# Replacements in an antibody Fv against an actinomycete cyclase

The starting design is an antibody Fv modelled against helices and loops of a cyclase from Actinomycetes.

Target: MPILRVQHSVPSFDTWKQLFDRDPIDRKRSGVRHYWIRRGVADPAMVMVDLEFAEFDEAEEFRHRLHGLWAGPAHPLVQDPQTWIIETVESVEL

Starting design: VH: QVQLVQSGAEVKKPGASVKVSCKASGYTFTGYDINWVRQAPRQGLEWMGMINPNNGNTRYAQKFKDRVTMTRDTSTSTVYMELSSLRSEDTAVYYCARYDTDDITLGLVYWGQGTLVTVSS VL: DIVMTQTPLSLSVTPGQPASISCRSSESVLWGTDMNFLYWYLHKPGQPPQLLIYLASDRFSGVPDRFSGSGSGTDFTLKISRVEAEDVGVYYCMQNVSEYWTFGGGTKVEIK

Predicted structure:
């Protein structure tokens, strides 16, 4: 299952999280099945979000809409956003 | 308390430049974009652009893109808006503004007191 | 740029009577099902603009309940149920849904 990996800095985590939780993209309708929000331990302003989709085309469309949101109302919330579409090649429990 | 304190009124001739300052206090200066909005007596409100004081990145309204420059000085918690090639139509009150501390969906909530720039021959 | 068109350009209102101001955007300001990035400001001479309504319909803190906003997508209305002397000024709609923010042309409200 493809994962859209998002990384950016957030000047204010609480302010970013507030808009994230309001979900203007509509993650469920967009095909997101799971998501994870992670922060840097040494740099808590660094945020990573992984979003899991069933299909690559859903992840690509979501990435496109996310860039639109960052160009518009989410612009002040994030700095230096980067995205990748990745897949899990191996997962092992030790 | 969040405060935005602007520089005083200016009188300029056509073709000159003006540089308006906005000194911020009461919050972490680098954490919030500063926007510039002007009001001409007969024309209304116009958004001119914004600056991210953390990295200095700017976004300018298309109308002003070729004539406006926004900068910041993090050591004095001050942003600057410079408008060049002044015309009589640039006579306006210029405001700096910031969005709400806790909810950016509130839009611009904190405003400077305004700076009157008069352009006359 | 998203063009914001306000009507009317001015209103002359008897105190205590209602007022209604229309704002139309050239493109939708809506994200999702209900997040309209549309704002109403009041500008009085000698003062900074004051936020009245955010997200099309929500009153900012301290704004009297005689002010209400409605609409979605491209068509919005600000209503004042009973105009008071302190309501005199120029009202503006604004969008921040796009990369470049724009205001409407303004509606002047005055008491007759």
């Amino acid at each position: 299952m493809p994962i859209l990996r998002v990384q950016h800095s957030v000047p204010s985590f609480d302010t970013w999280k507030q808009l994230f939780d309001r979900d203007p993209i509509d993650r469920k309708r967009s095909g997101v099945r799971h998501y994870w929000i992670r922060r840097g331990v040494a740099d808590p302003a660094m945020v990573m979000v992984d979003l899991e989709f069933a299909e690559f085309d859903e992840a690509e469309e979501f990435r496109h809409r996310l860039h639109g949101l960052w160009a518009g109302p989410a612009h002040p919330l994030v700095q230096d956003p980067q995205t990748w579409i990745i897949e899990t090649v191996e997962s092992v429990e030790l | 308390q969040v405060q935005l304190v602007q520089s005083g009124a200016e009188v300029k001739k056509p073709g000159a430049s003006v540089k308006v300052s906005c000194k911020a206090s009461g919050y972490t200066f680098t954490g919030y974009d500063i926007n510039w909005v002007r009001q001409a007596p007969r024309q209304g409100l116009e958004w001119m652009g914004m600056i991210n004081p953390n990295n200095g990145n700017t976004r300018y309204a298309q109308k002003f893109k070729d004539r406006v420059t926004m900068t910041r000085d993090t050591s004095t918690s001050t942003v600057y808006m410079e408008l060049s090639s002044l015309r009589s139509e640039d006579t306006a009150v210029y405001y700096c503004a910031r969005y709400d501390t806790d909810d950016i969906t509130l839009g611009l909530v904190y405003w400077g007191q305004g700076t009157l720039v008069t352009v006359s021959s | 740029d998203i063009v914001m068109t306000q009507t009317p350009l001015s209103l002359s209102v008897t105190p205590g009577q209602p007022a209604s101001i229309s704002c139309r955007s050239s493109e939708s300001v809506l994200w999702g099902t209900d997040m309209n990035f549309l704002y109403w400001y009041l500008h009085k001479p000698g003062q900074p603009p004051q936020l009245l309504i955010y997200l099309a319909s929500d009153r900012f803190s301290g704004v009297p309940d005689r002010f209400s906003g409605s609409g979605s997508g491209t068509d919005f209305t600000l209503k004042i149920s009973r105009v008071e002397a302190e309501d005199v000024g120029v009202y503006y709609c604004m969008q921040n849904v796009s990369e470049y923010w724009t205001f409407g042309g303004g509606t002047k409200v005055e008491i007759k």

Binder residues are marked VH or VL, unmarked residues are the target's, and numbering runs sequentially along each chain. VH covers the loop around His75 and Pro76 and reaches the helix bearing Gln18 and Arg22. VL Trp31 lies against Pro24, Gly68 and Leu69.

All structures and binding effects here come from calculation, not experiment. Each step alters the parent, the best design so far.

## VH glycine 31 to aspartate

VH Gly31 only grazes Pro11. What does an acidic side chain do here?

Predicted affinity increases, and this becomes the parent. The aspartate also just grazes Pro11, while VH Asp103 and VH Thr105 lose their polar bonds to Arg22. The contacts do not explain the gain.

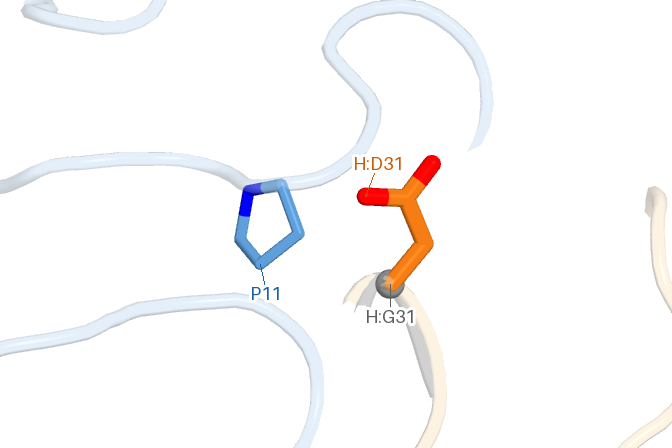
VH glycine 31 to aspartate beside Pro11, with the old side chain gray, the new orange and the target blue. Each close-up shows one of several predicted models, with close polar atoms joined by dashes; the description keeps to bonds found in a majority of the models.

## VH asparagine 52 to serine, VH threonine 101 to serine, VL tryptophan 101 to tyrosine

VH Asn52 brushes Gln79, VH Thr101 brushes Thr15, and VL Trp101 has no lasting contact. Does shrinking all three matter?

Predicted affinity hardly changes, so the parent stays. The backbone of VH Ser101 hydrogen-bonds to Thr15, while VH Ser52 skims His75 and VL Tyr101 skims Gly72, perhaps too lightly to count.

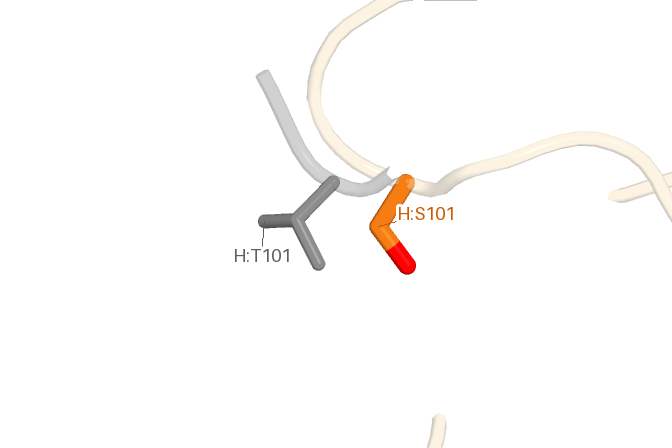
VH threonine 101 to serine, with no target residue near enough to draw.

## VH threonine 101 to serine

VH Thr101 sits at the edge of Thr15. What does removing its methyl group do alone?

Predicted affinity holds level, and the parent is kept. The backbone bond to Thr15 appears again but seems to add little.

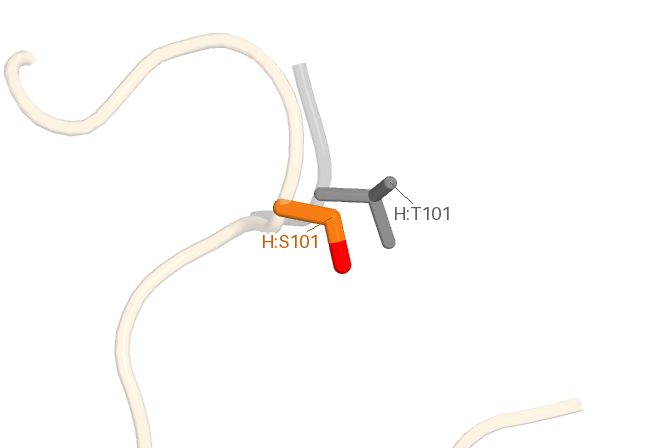
VH threonine 101 to serine, with no target residue in drawing range.

## VH aspartate 33 to arginine, VH isoleucine 104 to leucine, VL valine 97 to glycine

VH Asp33 lightly meets His75 and Pro76, VH Ile104 rests on Pro76 and Leu77, and VL Val97 skims Gly72 and Pro73. How does this combination fare?

Predicted affinity increases, and all three replacements carry forward. VH Arg33 hydrogen-bonds to His75 and presses against it and Pro76. VH Leu104 settles on Gln18 and Leu19, VH Leu106 takes up Leu77, and VL Gly97 remains peripheral. Packing across both helix and loop may help, but no single replacement can be credited.

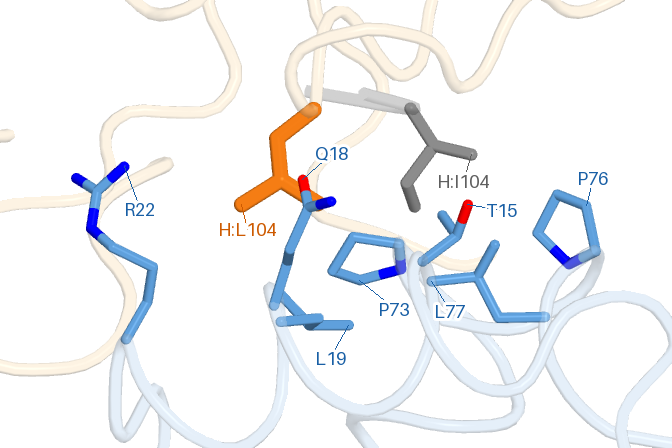
VH isoleucine 104 to leucine among Gln18, Leu19, Pro76 and Leu77.

## VH tyrosine 32 to asparagine, VH threonine 101 to serine, VL tryptophan 31 to phenylalanine

VH Tyr32 has no stable contact, VH Thr101 leans on Thr15, and VL Trp31 spans Pro24, Gly68, Leu69 and Pro73. What follows from smaller side chains here?

Predicted affinity decreases sharply, and the parent stands. The complex cannot be modelled reliably. Since the serine was neutral earlier, suspicion falls on the other replacements, especially the loss of tryptophan's broad ring.

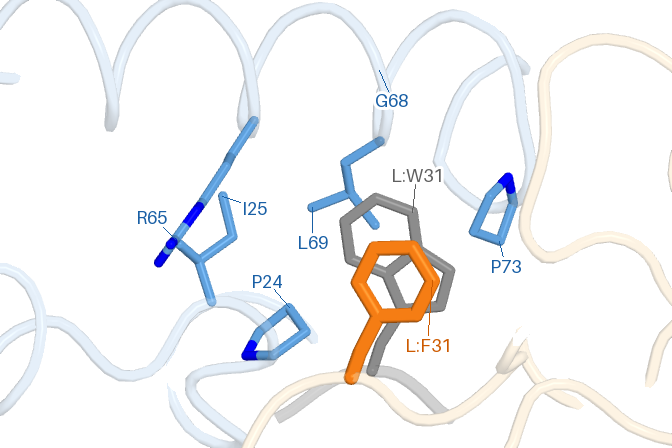
VL tryptophan 31 to phenylalanine near Pro24, Gly68, Leu69 and Pro73.

## VH arginine 33 to threonine

VH Arg33 hydrogen-bonds to the backbone and side chain of His75 and also contacts Pro76. How does a short, neutral residue compare?

Predicted affinity is about the same, and the parent remains. Threonine keeps only the Pro76 packing, suggesting that arginine's bonds bring little net benefit.

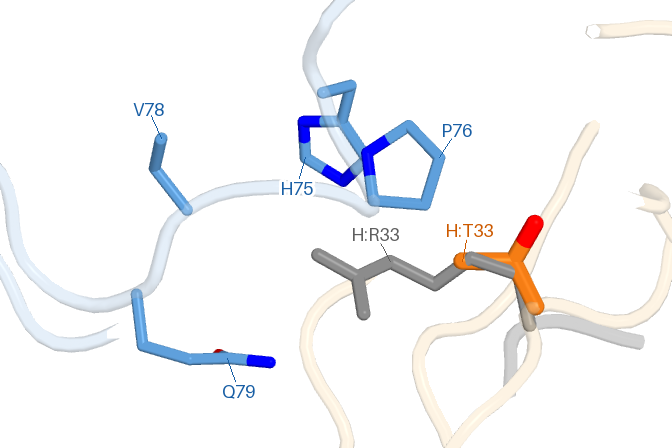
VH arginine 33 to threonine beside His75 and Pro76.

## VH arginine 59 to asparagine, VL methionine 35 to tryptophan, VL phenylalanine 37 to lysine

VH Arg59 bonds to His75 and the Ala71 backbone, VL Met35 lies on Leu19 and Arg22, and VL Phe37 covers Pro73. What happens when all three change?

A large decrease in predicted affinity leaves the parent in place. No trustworthy binding geometry emerges. Lost hydrogen bonds, crowding by tryptophan or a charge against nonpolar proline could each contribute.

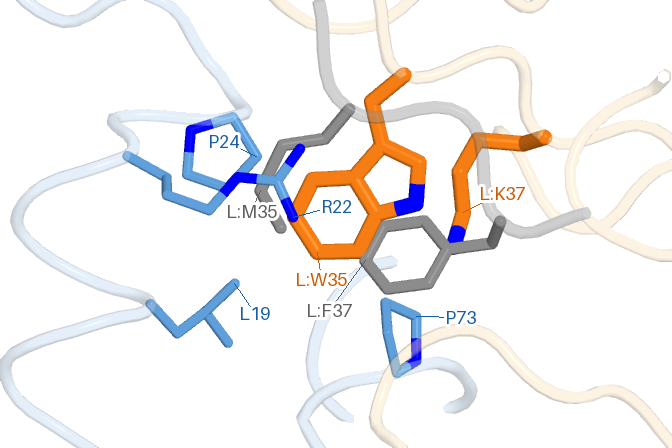
VL methionine 35 to tryptophan and VL phenylalanine 37 to lysine near Leu19, Arg22, Pro24 and Pro73.

## VH leucine 104 to isoleucine, VL tryptophan 31 to leucine, VL serine 98 to glycine

VH Leu104 contacts Gln18 and Leu19, VL Trp31 covers the patch around Pro24 and Leu69, and VL Ser98 brushes Ala71 and Gly72. Which way does this step go?

Predicted affinity decreases steeply, the Fv's placement becomes uncertain, and the parent is retained. Both steps that remove VL Trp31 end this way, which points to a need for its large aromatic surface, though neither isolates it.

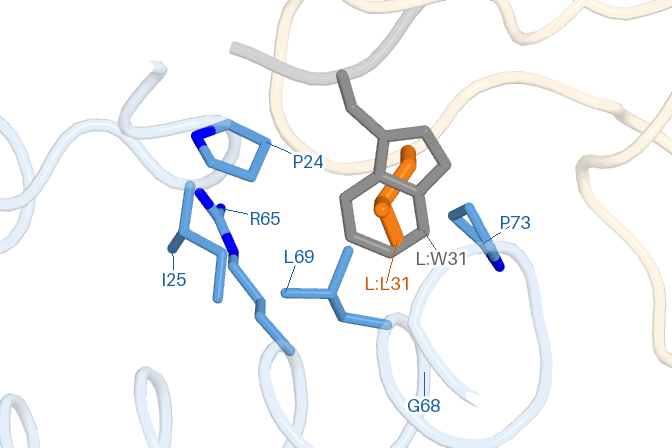
VL tryptophan 31 to leucine near Pro24, Gly68, Leu69 and Pro73.

## VH arginine 33 to serine

VH Arg33 still engages His75 and Pro76. What if it becomes smaller than threonine?

There is little change in predicted affinity, and the parent stays. Serine merely grazes Pro76, so this position appears tolerant of size.

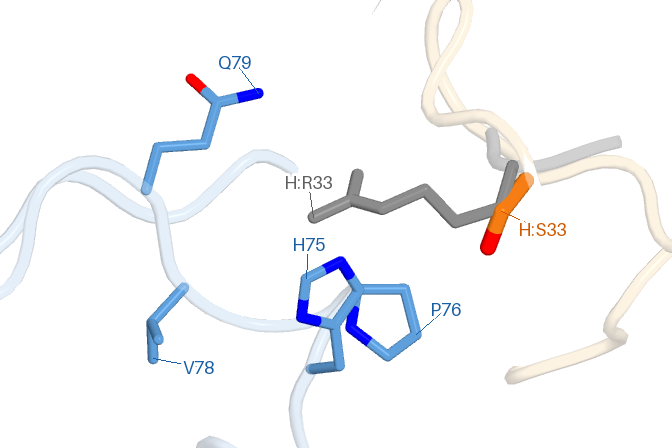
VH arginine 33 to serine beside His75 and Pro76.

## VH leucine 104 to threonine, VL glycine 32 to methionine, VL leucine 55 to tyrosine

VH Leu104 rests on Gln18 and Leu19, VL Gly32 bonds backbone to backbone with Pro24, and VL Leu55 skims Arg22. What comes of one smaller and two larger residues?

Predicted affinity decreases greatly, so none is kept. VH Thr104 contacts Thr15 and hydrogen-bonds to Gln18 but leaves Leu19. VL Met32 keeps the backbone bond and meets Asp23, Pro24 and Asp26. VL Tyr55 lies against Arg22, which loses its salt bridge to VL Asp34. Losing that bridge, the Leu19 packing or glycine's flexibility may outweigh the added contacts.

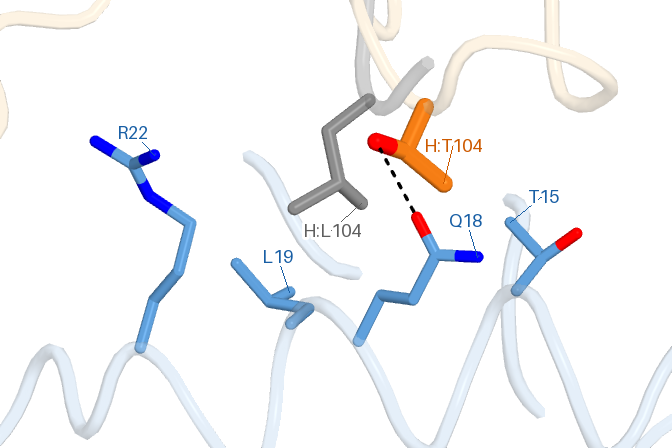
VH leucine 104 to threonine beside Thr15, Gln18, Leu19 and Arg22.

## VH arginine 33 to threonine, VH threonine 105 to isoleucine, VL glycine 97 to alanine

VH Arg33 bonds to His75, VH Thr105 has no persistent contact, and VL Gly97 brushes Gly72 and Pro73. What do these replacements do together?

They increase predicted affinity and give a new parent. VH Thr33 hydrogen-bonds to His75, and both it and VH Tyr99 nestle against that residue. VH Ile105 and VL Ala97 gain no contacts. As the threonine alone was neutral, the other two probably contribute, perhaps by shaping the binder's loops.

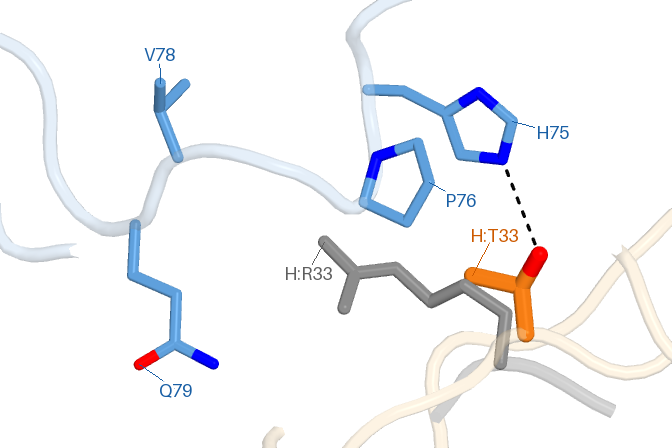
VH arginine 33 to threonine near His75, Pro76, Val78 and Gln79.

## VL methionine 35 to valine

VL Met35 touches Leu19 and Arg22. How does a branched side chain fare?

Predicted affinity decreases, and methionine stays. Valine retains Arg22 but misses Leu19, and several VH contacts with His75 vanish. Methionine's flexible reach probably suits this spot.

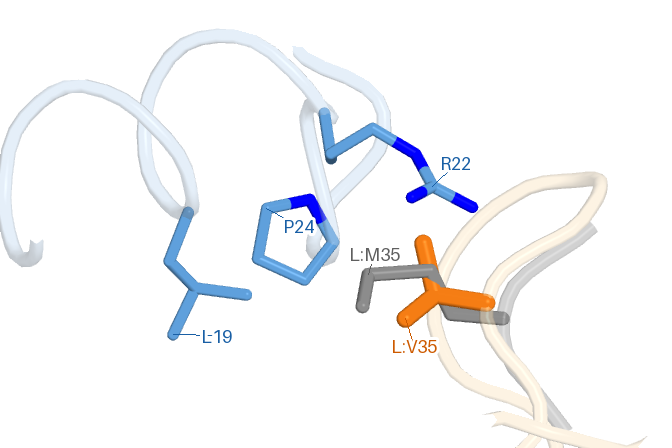
VL methionine 35 to valine beside Leu19, Arg22 and Pro24.

## VH tyrosine 99 to tryptophan

VH Tyr99 hydrogen-bonds to the Pro73 backbone and lies against His75 and Pro76. Does a larger ring make a difference?

Predicted affinity is essentially unchanged, and the parent stands. Tryptophan keeps only Pro76, and VH Thr33 loses its His75 bond. New hydrogen bonds elsewhere, to Thr15 and Asp80, may compensate.

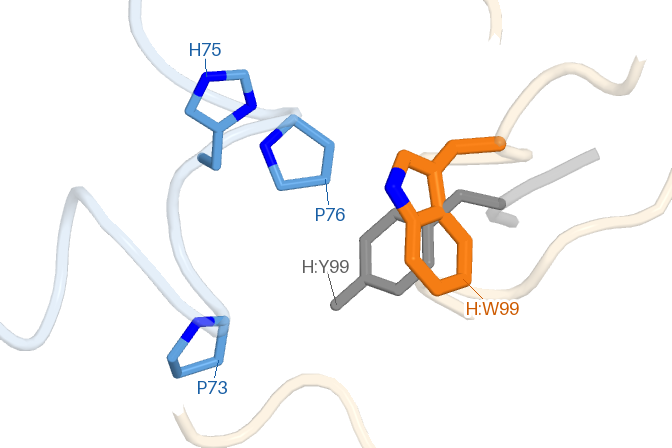
VH tyrosine 99 to tryptophan beside Pro73, His75 and Pro76.

## VL asparagine 96 to tyrosine

VL Asn96 just reaches Gly72 and Pro73. What does an aromatic ring do here?

Predicted affinity stays about level, so the parent is kept. Tyrosine packs against both residues, but contacts with His75 are lost elsewhere, possibly cancelling the benefit.

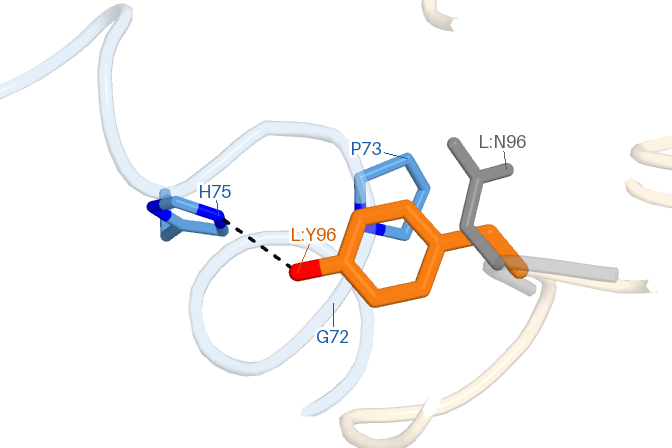
VL asparagine 96 to tyrosine beside Gly72, Pro73 and His75.

## VH arginine 59 to glutamine, VH threonine 101 to isoleucine, VL glycine 32 to isoleucine

VH Arg59 and VL Gly32 bond to the backbones of Ala71 and Pro24 respectively, while VH Thr101 rests on Pro76 and Leu77. How does the interface respond?

Predicted affinity decreases markedly, and the parent remains. VH Gln59 only brushes His75, VH Ile101 engages Thr15 and Leu77, and VL Ile32 meets Ile25 and Asp26. The bonds to Ala71 and Pro24 disappear along with several His75 contacts, plausibly explaining the drop.

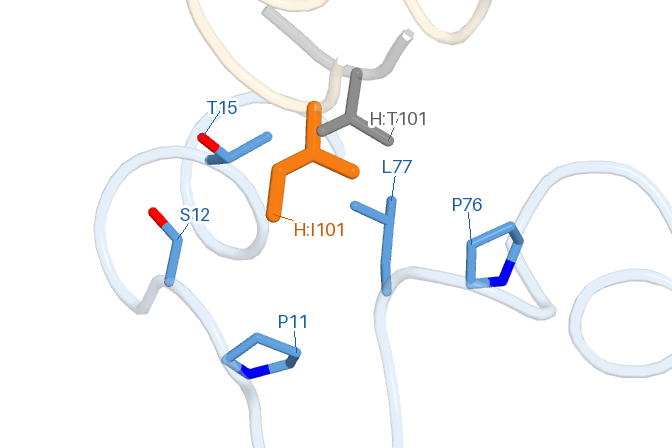
VH threonine 101 to isoleucine near Thr15, Pro76 and Leu77.

## The final design and what the target wants

The best design carries VH Asp31, VH Thr33, VH Leu104, VH Ile105 and VL Ala97. Its interface is confidently modelled, with a large increase in predicted affinity over the start.

Final design: VH: QVQLVQSGAEVKKPGASVKVSCKASGYTFTDYTINWVRQAPRQGLEWMGMINPNNGNTRYAQKFKDRVTMTRDTSTSTVYMELSSLRSEDTAVYYCARYDTDDLILGLVYWGQGTLVTVSS VL: DIVMTQTPLSLSVTPGQPASISCRSSESVLWGTDMNFLYWYLHKPGQPPQLLIYLASDRFSGVPDRFSGSGSGTDFTLKISRVEAEDVGVYYCMQNASEYWTFGGGTKVEIK

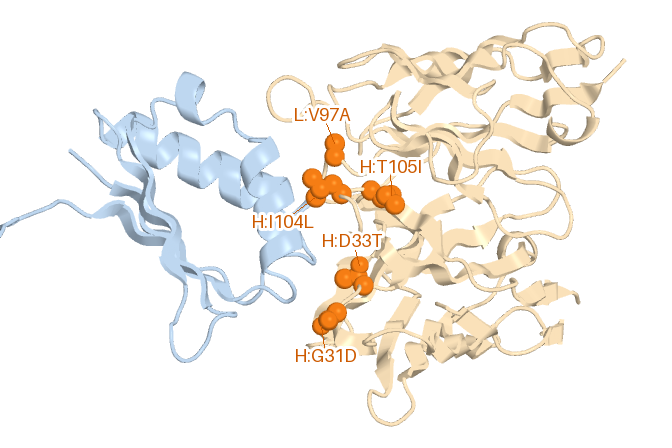
The final complex, with the target pale blue, the binder pale orange and side chains that differ from the start as orange spheres.

The predictions favor a broad aromatic ring at VL 31 against Pro24 and Leu69, and nonpolar side chains that reach Leu19: methionine at VL 35 and leucine at VH 104. Along the Ala71 to Pro76 stretch, they favor keeping VH Arg59 for its hydrogen bond and aromatic rings at VL 37 and VH 99, while VH 33 accepts threonine, serine or arginine. VL Gly32 and the salt bridge from VL Asp34 to Arg22 also look worth preserving.

They disfavor valine at VL 35 and, on evidence from combined replacements only, smaller residues at VL 31 or VH 59, bulk at VL 32 and charge at VL 37. Extra contacts that displace existing ones do not reliably increase predicted affinity.